# Minibinder design against a DUF1062 domain-containing protein

The target is a DUF1062 domain-containing protein from Erythrobacteraceae, possibly a single domain of it.

Target sequence: MAKAECECSTLGVFHIVGMGDSEGRDKRIFASLENVINYGEDKWWLYVSRCSACGQDWMIAQEERIHDFYYLRRLSHDEMQKISAQNEWPPDFLSFEEVIKLGPDNSHVATFFDANDLTDTIKELMEARAEITASEVAYLFCLSEREAKRLMDRARRMTWSQLRPFA

Starting binder sequence: SMLSFSDLSDEDIDKLIDALEEEIEERAPDLEVTFDEIEEALKYQVDFDPKGAFNIKNPKQVKRIARRALRYLLRKAAQ

Folding the sequences together gives this model.
Amino acid sequence: MAKAECECSTLGVFHIVGMGDSEGRDKRIFASLENVINYGEDKWWLYVSRCSACGQDWMIAQEERIHDFYYLRRLSHDEMQKISAQNEWPPDFLSFEEVIKLGPDNSHVATFFDANDLTDTIKELMEARAEITASEVAYLFCLSEREAKRLMDRARRMTWSQLRPFA
Amino acid sequence: SMLSFSDLSDEDIDKLIDALEEEIEERAPDLEVTFDEIEEALKYQVDFDPKGAFNIKNPKQVKRIARRALRYLLRKAAQ
């Protein structure tokens, strides 16, 4: 064939795929993708990949802390030029809170969590948005309000050195 | 350069196996898996790293790899 094959035409504008998929769907989708731009340390989850087969650019949020999903958003040529030339990114994935929210919004949620990752992330969200409520935390992480309140209290008590002893 | 599973030392592989066995004991103690199934699950999670961010020296990342490997094993067992 003149061109390598890829999955890009089947994904639509927005696609969700689980990390470590037992049927290999993440591997198949990413097989032709090359990472071309990272947002940077501030938004560690956010990057752009380009398909080597068809040339399609994708803005990707790699939510590897809570629900373990890749979120892929198709970029137009104009959007890609704004990213690469002006560091001007579409708003879709700029807030980690909104990236976490994509999981429950699409019924794509984890069945179990690492306790330190939950507390770490909740503390980050509380520092970023002081008015965040237990109801909102419960929704984002698929918890009861009581469990969300408990974890928020834990996040207030724990220091960053306790949550991130390896750095 | 990207770390691959086949590039890991025996010590680093043992670290991953220990982490996965810990996850199994905590979350799925009745799960029965062979060594080959454990290796396959871990190899998948280590080798497929599109961001290139995995660091075997970071205990949180080791635990995340183990968590994803356990999910992989549980989904396989349910098929």

Every structure and binding outcome here comes from prediction, and none has been measured.

1. The binder swaps Phe48Ala and Lys51Val sharply reduce predicted binding, so the starting design remains the baseline. In that design, loop residue Phe48 rests against the target's Asp26, Lys27, Phe30 and Tyr70. Lys51 lies along target Tyr47 and Gln62 and hydrogen-bonds to the target backbone at Trp44. The shorter side chains probably cannot reach these partners, but the variant has no reliable placement to confirm this.

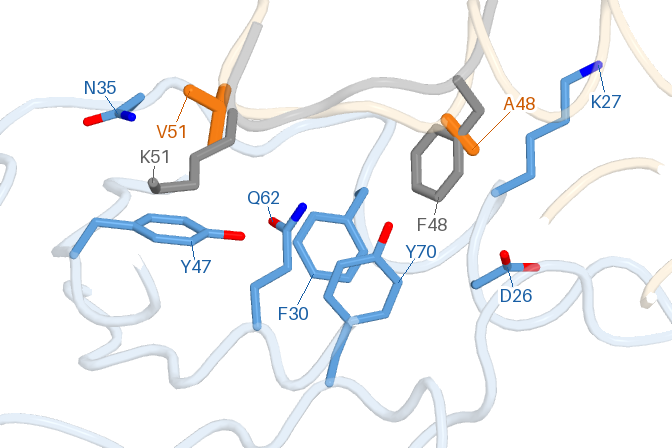
Phe48Ala and Lys51Val near target Lys27, Phe30, Tyr47 and Tyr70, with old side chains gray, new ones orange and target residues blue. In every panel, a dashed line is a polar contact in that particular model; some don't hold up in repeat predictions, and the text doesn't count them.

2. Tyr44Phe and Tyr72Phe are predicted to diminish binding, and neither is kept. Each removes a hydroxyl group. Position 44, in helix 2, stays against target Gly20, Gly24 and Lys27 but gives up its hydrogen bond to Asp26. Position 72, in helix 3, retains target Ser22 and loses Asp21. The missing hydrogen bond is a plausible cause, though the swaps are not tested separately.

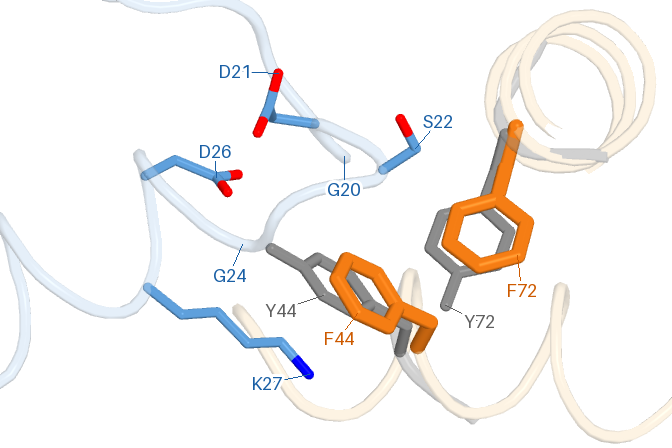
Tyr44Phe and Tyr72Phe beside target Gly20, Asp21, Ser22, Asp26 and Lys27.

3. With Lys51Met and Tyr72Lys, predicted binding is improved, and this design becomes the baseline. Met51 keeps target Tyr47 and Gln62, adds Trp45, and trades the hydrogen bond to Trp44 for a backbone one with Asn35. A flexible, uncharged chain may suit this partly aromatic surface. Lys72 has no lasting target contact. The binder also shifts, forming salt bridges from Arg27 to target Asp117 and from Arg64 to target Glu64, so the gain may have several sources.

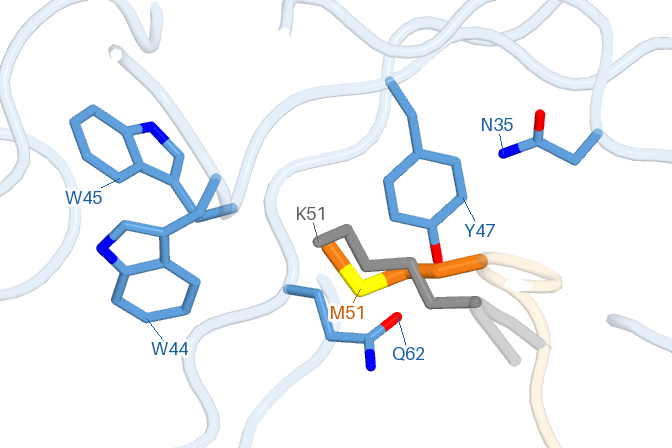
Lys51Met with target Asn35, Trp44, Trp45, Tyr47 and Gln62.

4. Predicted binding falls steeply with Arg67Leu and Leu74Ser, both in helix 3, and the baseline stands. Arg67 only grazes target Asp120, Pro165 and Phe166 in the baseline, while Leu74 leans on target Phe112. The variant cannot be placed with confidence. Losing a positive charge near an acidic residue could matter, as could putting a small polar group beside an aromatic ring.

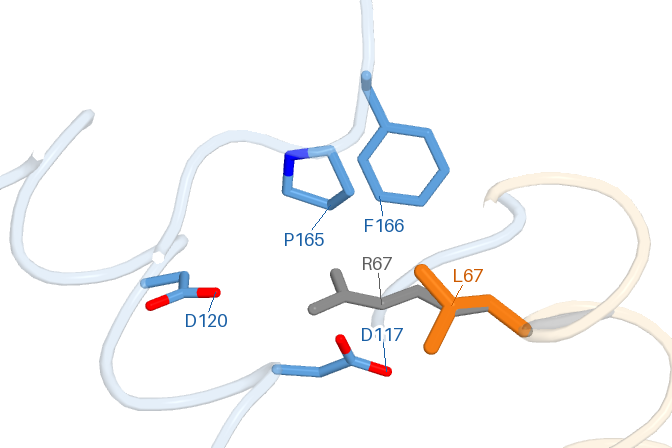
Arg67Leu, laid onto the earlier design's pose, near target Asp117, Asp120, Pro165 and Phe166.

5. Lys63Leu and Arg64Val greatly reduce predicted binding and are discarded. In the baseline, Lys63 just brushes target Pro165, and Arg64 forms a salt bridge with target Glu64. No dependable pose emerges for the variant. Valine cannot replace that bridge, and together the swaps strip positive charge from helix 3, which probably weakens its attraction to the acidic target surface.

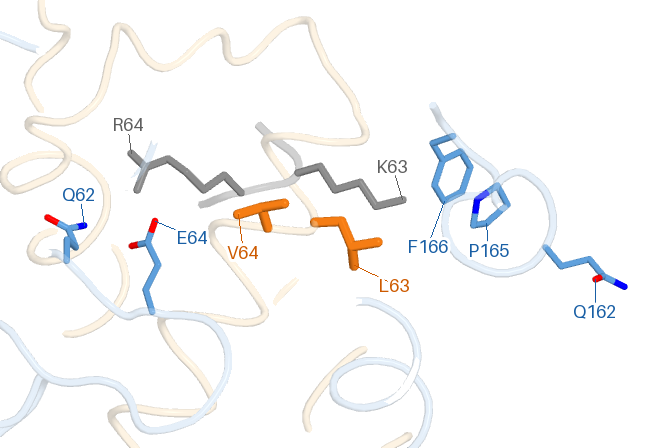
Lys63Leu and Arg64Val near target Gln62, Glu64, Pro165 and Phe166.

6. Met51Arg with Ala66Val is predicted to diminish binding markedly, leaving the baseline in place. Arg51 hydrogen-bonds to the target backbone at Trp44 and still touches Tyr47, but loses methionine's contacts with Asn35, Trp45 and Gln62. The binder moves as well. Arginine's broad, charged tip may fit this surface poorly. Position 66 has no steady target contact in either form, though valine could disturb helix 3 itself.

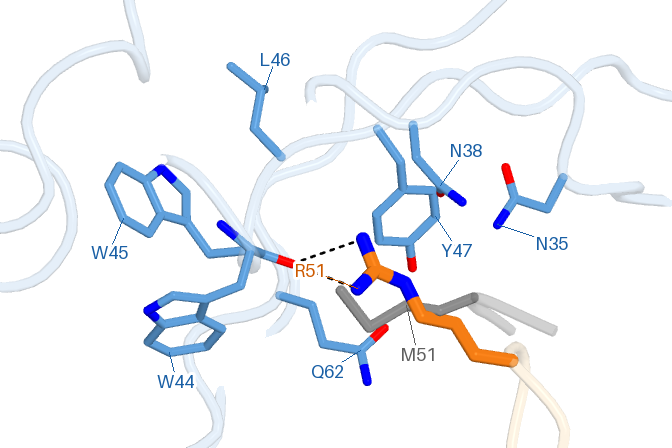
Met51Arg among target Asn35, Trp44, Trp45, Tyr47 and Gln62.

7. Gln45Phe and Arg75Lys are predicted to boost binding, and both enter the baseline. Gln45, in helix 2, has no stable target partner, whereas Phe45 settles against target Met19 and Gly20. Lys75 surrenders arginine's contacts with target Met19 and Phe112 and its salt bridge to Asp68. The binder repositions, returning Arg27 to target Phe112 and Phe113. The new hydrophobic contact may outweigh the losses, but its contribution is not isolated.

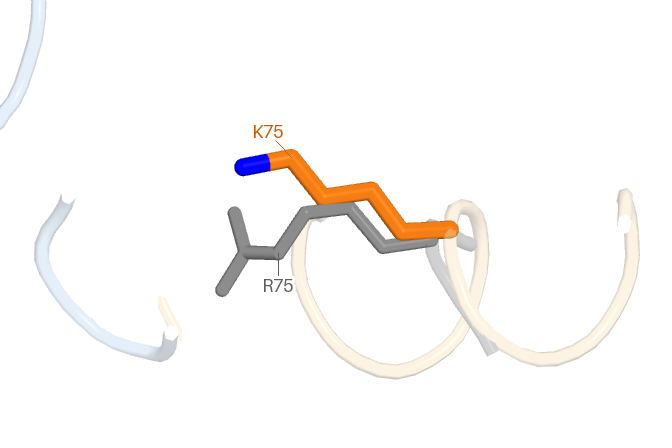
Arg75Lys, with the old binder laid onto the new pose and no target residue close enough to draw.

8. After Ser4Lys and Arg27Met, predicted binding is essentially unchanged, so the baseline is retained. Loop position 4 does not engage the target with either residue. In helix 1, Met27 preserves arginine's contact with target Phe112 but drops the hydrogen bond to the Phe113 backbone. That bond appears dispensable here.

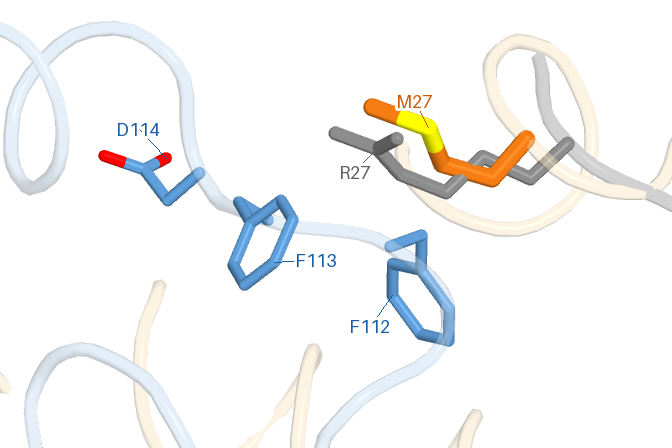
Arg27Met beside target Phe112, Phe113 and Asp114.

9. Tyr44Pro and Lys63Asn bring a large drop in predicted binding and are set aside. Tyr44 covers target Gly20, Asp26 and Lys27 and hydrogen-bonds to Asp26, while proline scarcely reaches Lys27 and may also distort helix 2. Lys63 forms a salt bridge with target Asp114 in this baseline, which the shorter, neutral asparagine cannot sustain. Either loss could contribute.

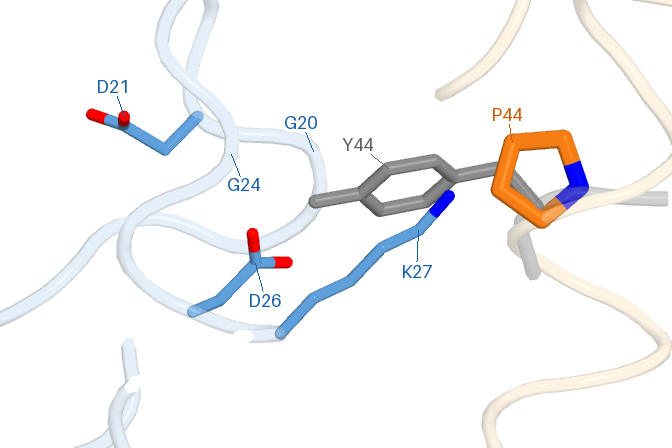
Tyr44Pro near target Gly20, Gly24, Asp26 and Lys27.

10. Predicted binding is reduced by Phe48Arg and Met51Lys, and neither carries forward. Arg48 makes only glancing contact with target Lys27, abandoning Asp26, Phe30 and Tyr70. Lys51 keeps target Tyr47 and Gln62 and adds hydrogen bonds to Asn35 and Trp44 and a salt bridge to Glu64. These polar gains apparently fail to offset the lost hydrophobic packing at position 48.

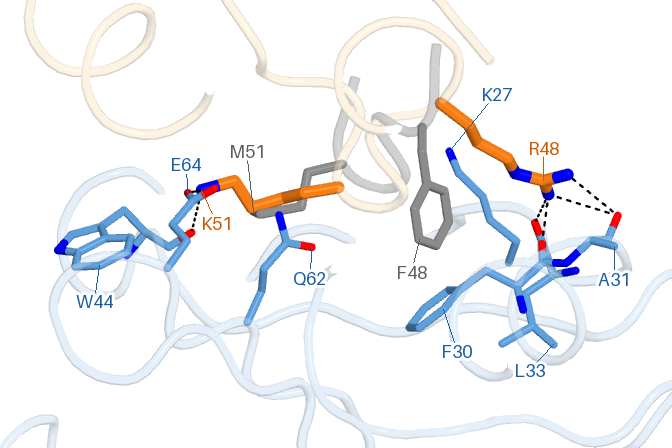
Phe48Arg and Met51Lys with target Lys27, Phe30, Trp44, Gln62 and Glu64.

11. Phe48Tyr and Lys72Gln are predicted to diminish binding severely, so the baseline holds. Of phenylalanine's target partners, Tyr48 retains only Lys27. Gln72 keeps lysine's hydrogen bond to the target backbone at Gly20 and also rests against that residue. The binder shifts, taking Phe45 off target Met19 and Arg27 off target Phe112. The site at position 48 may have no room for an added hydroxyl.

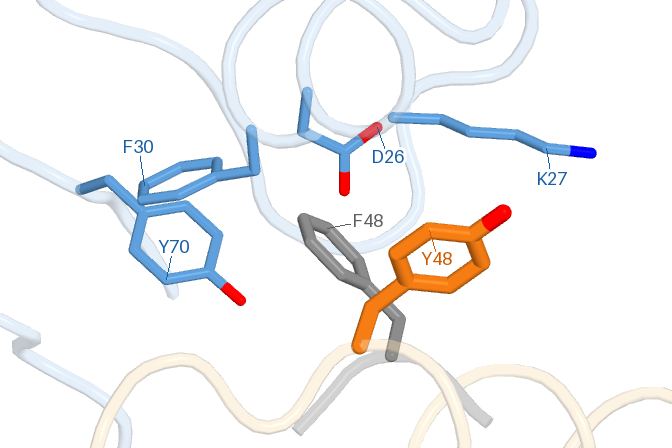
Phe48Tyr facing target Asp26, Lys27, Phe30 and Tyr70.

12. With Lys63Arg and Arg71Tyr, predicted binding is reduced and the baseline stays. Arg63 conserves the salt bridge to target Asp114, though with less packing. Tyr71, in helix 3, lies against target Thr111 and Phe112 but forfeits arginine's salt bridge to Asp68 and its hydrogen bonds to the Ile66 and Phe112 backbone. This suggests that aromatic contact alone is a poor substitute at position 71.

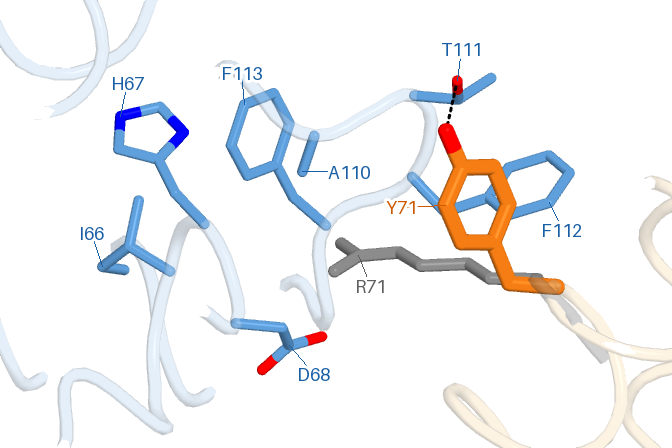
Arg71Tyr near target Ile66, Asp68, Thr111 and Phe112.

13. Tyr44Arg together with Phe48Tyr strongly reduces predicted binding and is not adopted. Both baseline residues press against target Asp26 and Lys27, and the variant yields no trustworthy pose. Arginine could pair with Asp26, but it would also bring positive charge near Lys27. Tyr48 already appears in the weakened design 11, so the blame cannot be assigned to Arg44 alone.

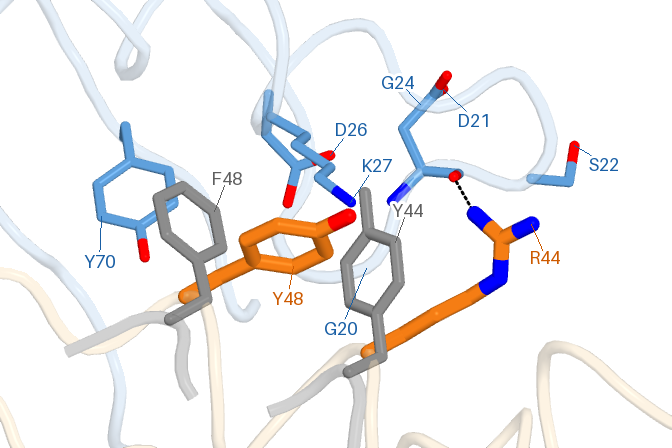
Tyr44Arg and Phe48Tyr near target Gly20, Asp26, Lys27 and Tyr70.

14. Lys60Glu and Lys72Leu are predicted to diminish binding substantially, and both are dropped. Lys60, in helix 3, pairs with target Asp120, whereas Glu60 loses that bridge and merely skims Phe166. Leu72 touches target Gly20 without lysine's hydrogen bond. Binder Lys63 also parts from target Asp114. The charge reversal probably pushes this end of the helix away from the target's aspartates.

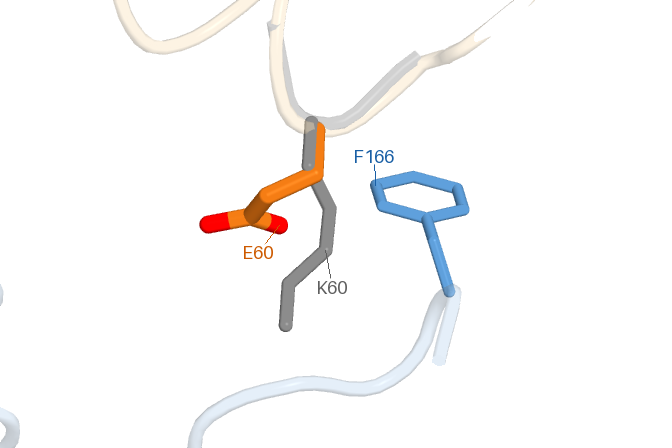
Lys60Glu near target Phe166, with the old binder laid onto the new pose.

15. With Ser4Lys and Phe48Leu, predicted binding is improved, and the design becomes the baseline. Lys4 again has no steady target contact. Leu48 holds target Asp26, Lys27 and Phe30 while releasing Tyr70. Elsewhere, Arg67 gains packing against target Phe113, and Arg71 against target Asp68. Since Ser4Lys is also part of the neutral design 8, leucine is the likelier cause, perhaps because a less bulky hydrophobic group lets the binder seat better.

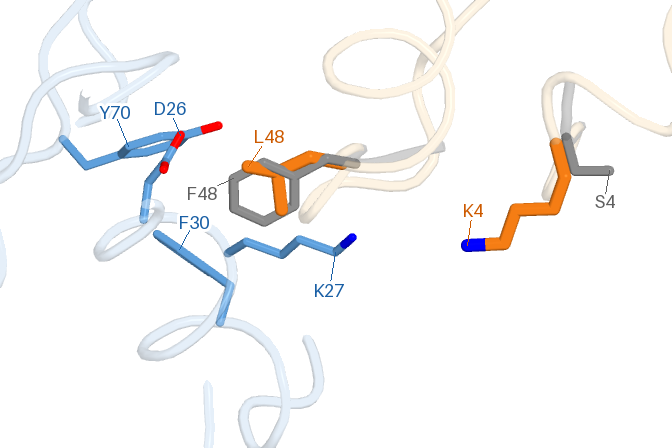
Ser4Lys and Phe48Leu, shown with target Asp26, Lys27, Phe30 and Tyr70.

16. Leu48Val and Arg71Gln reduce predicted binding and are not retained. The shorter Val48 reaches target Lys27 but no longer Asp26 or Phe30. Gln71 stays against target Phe112 without the salt bridge to Asp68, and Arg67 loses target Phe113. Insufficient reach at position 48 and lost charge at position 71 are both reasonable explanations.

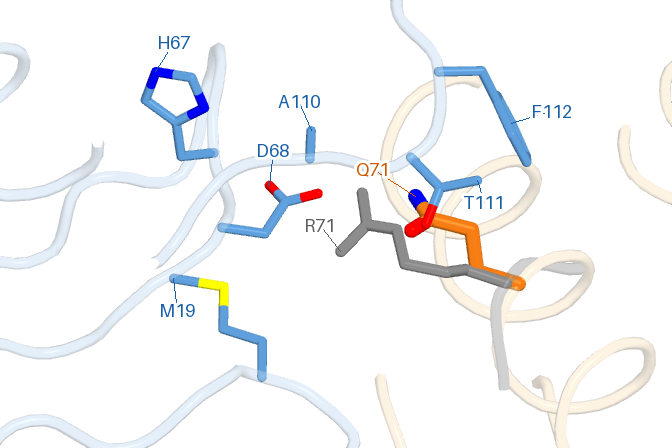
Arg71Gln beside target His67, Asp68, Thr111 and Phe112.

Design 15 is the best overall, with a confidently modelled interface and predicted binding far better than at the start. It carries Ser4Lys, Gln45Phe, Phe48Leu, Lys51Met, Tyr72Lys and Arg75Lys.

Final binder sequence: SMLKFSDLSDEDIDKLIDALEEEIEERAPDLEVTFDEIEEALKYFVDLDPMGAFNIKNPKQVKRIARRALRKLLKKAAQ

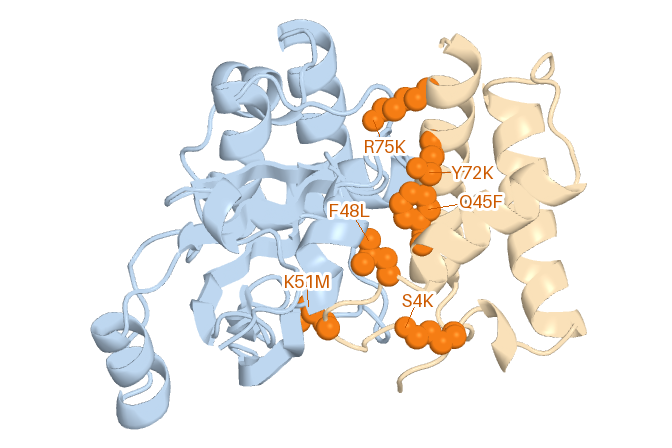
The whole final complex, with the target pale blue, the binder pale orange and side chains that differ from the start as orange spheres.

The predictions favor a binder that combines a largely hydrophobic patch with a positively charged helix, although paired swaps leave each position's share uncertain. In the patch, Tyr44 offers a ring and a hydrogen bond to target Asp26, and Phe45 covers target Met19 and Gly20. Position 48 suits a medium-sized hydrophobic side chain against target Lys27 and Phe30, with leucine faring best. Pro50 and the uncharged Met51 extend the patch over target Tyr47.

On helix 3, the predictions favor long, basic side chains: Lys60 for target Asp120, Lys63 for Asp114, Arg64 for Asp117, and Arg67, Arg68 and Arg71 for Asp68. Binder Leu70 and Leu74 pack against target Phe112, as does position 27, where arginine or methionine appears to serve.

The changes to avoid, on these predictions, are removing or reversing those positive charges, replacing Tyr44, making position 74 small and polar, placing arginine at 51, and giving position 48 a side chain that is too short, charged or tipped with a hydroxyl.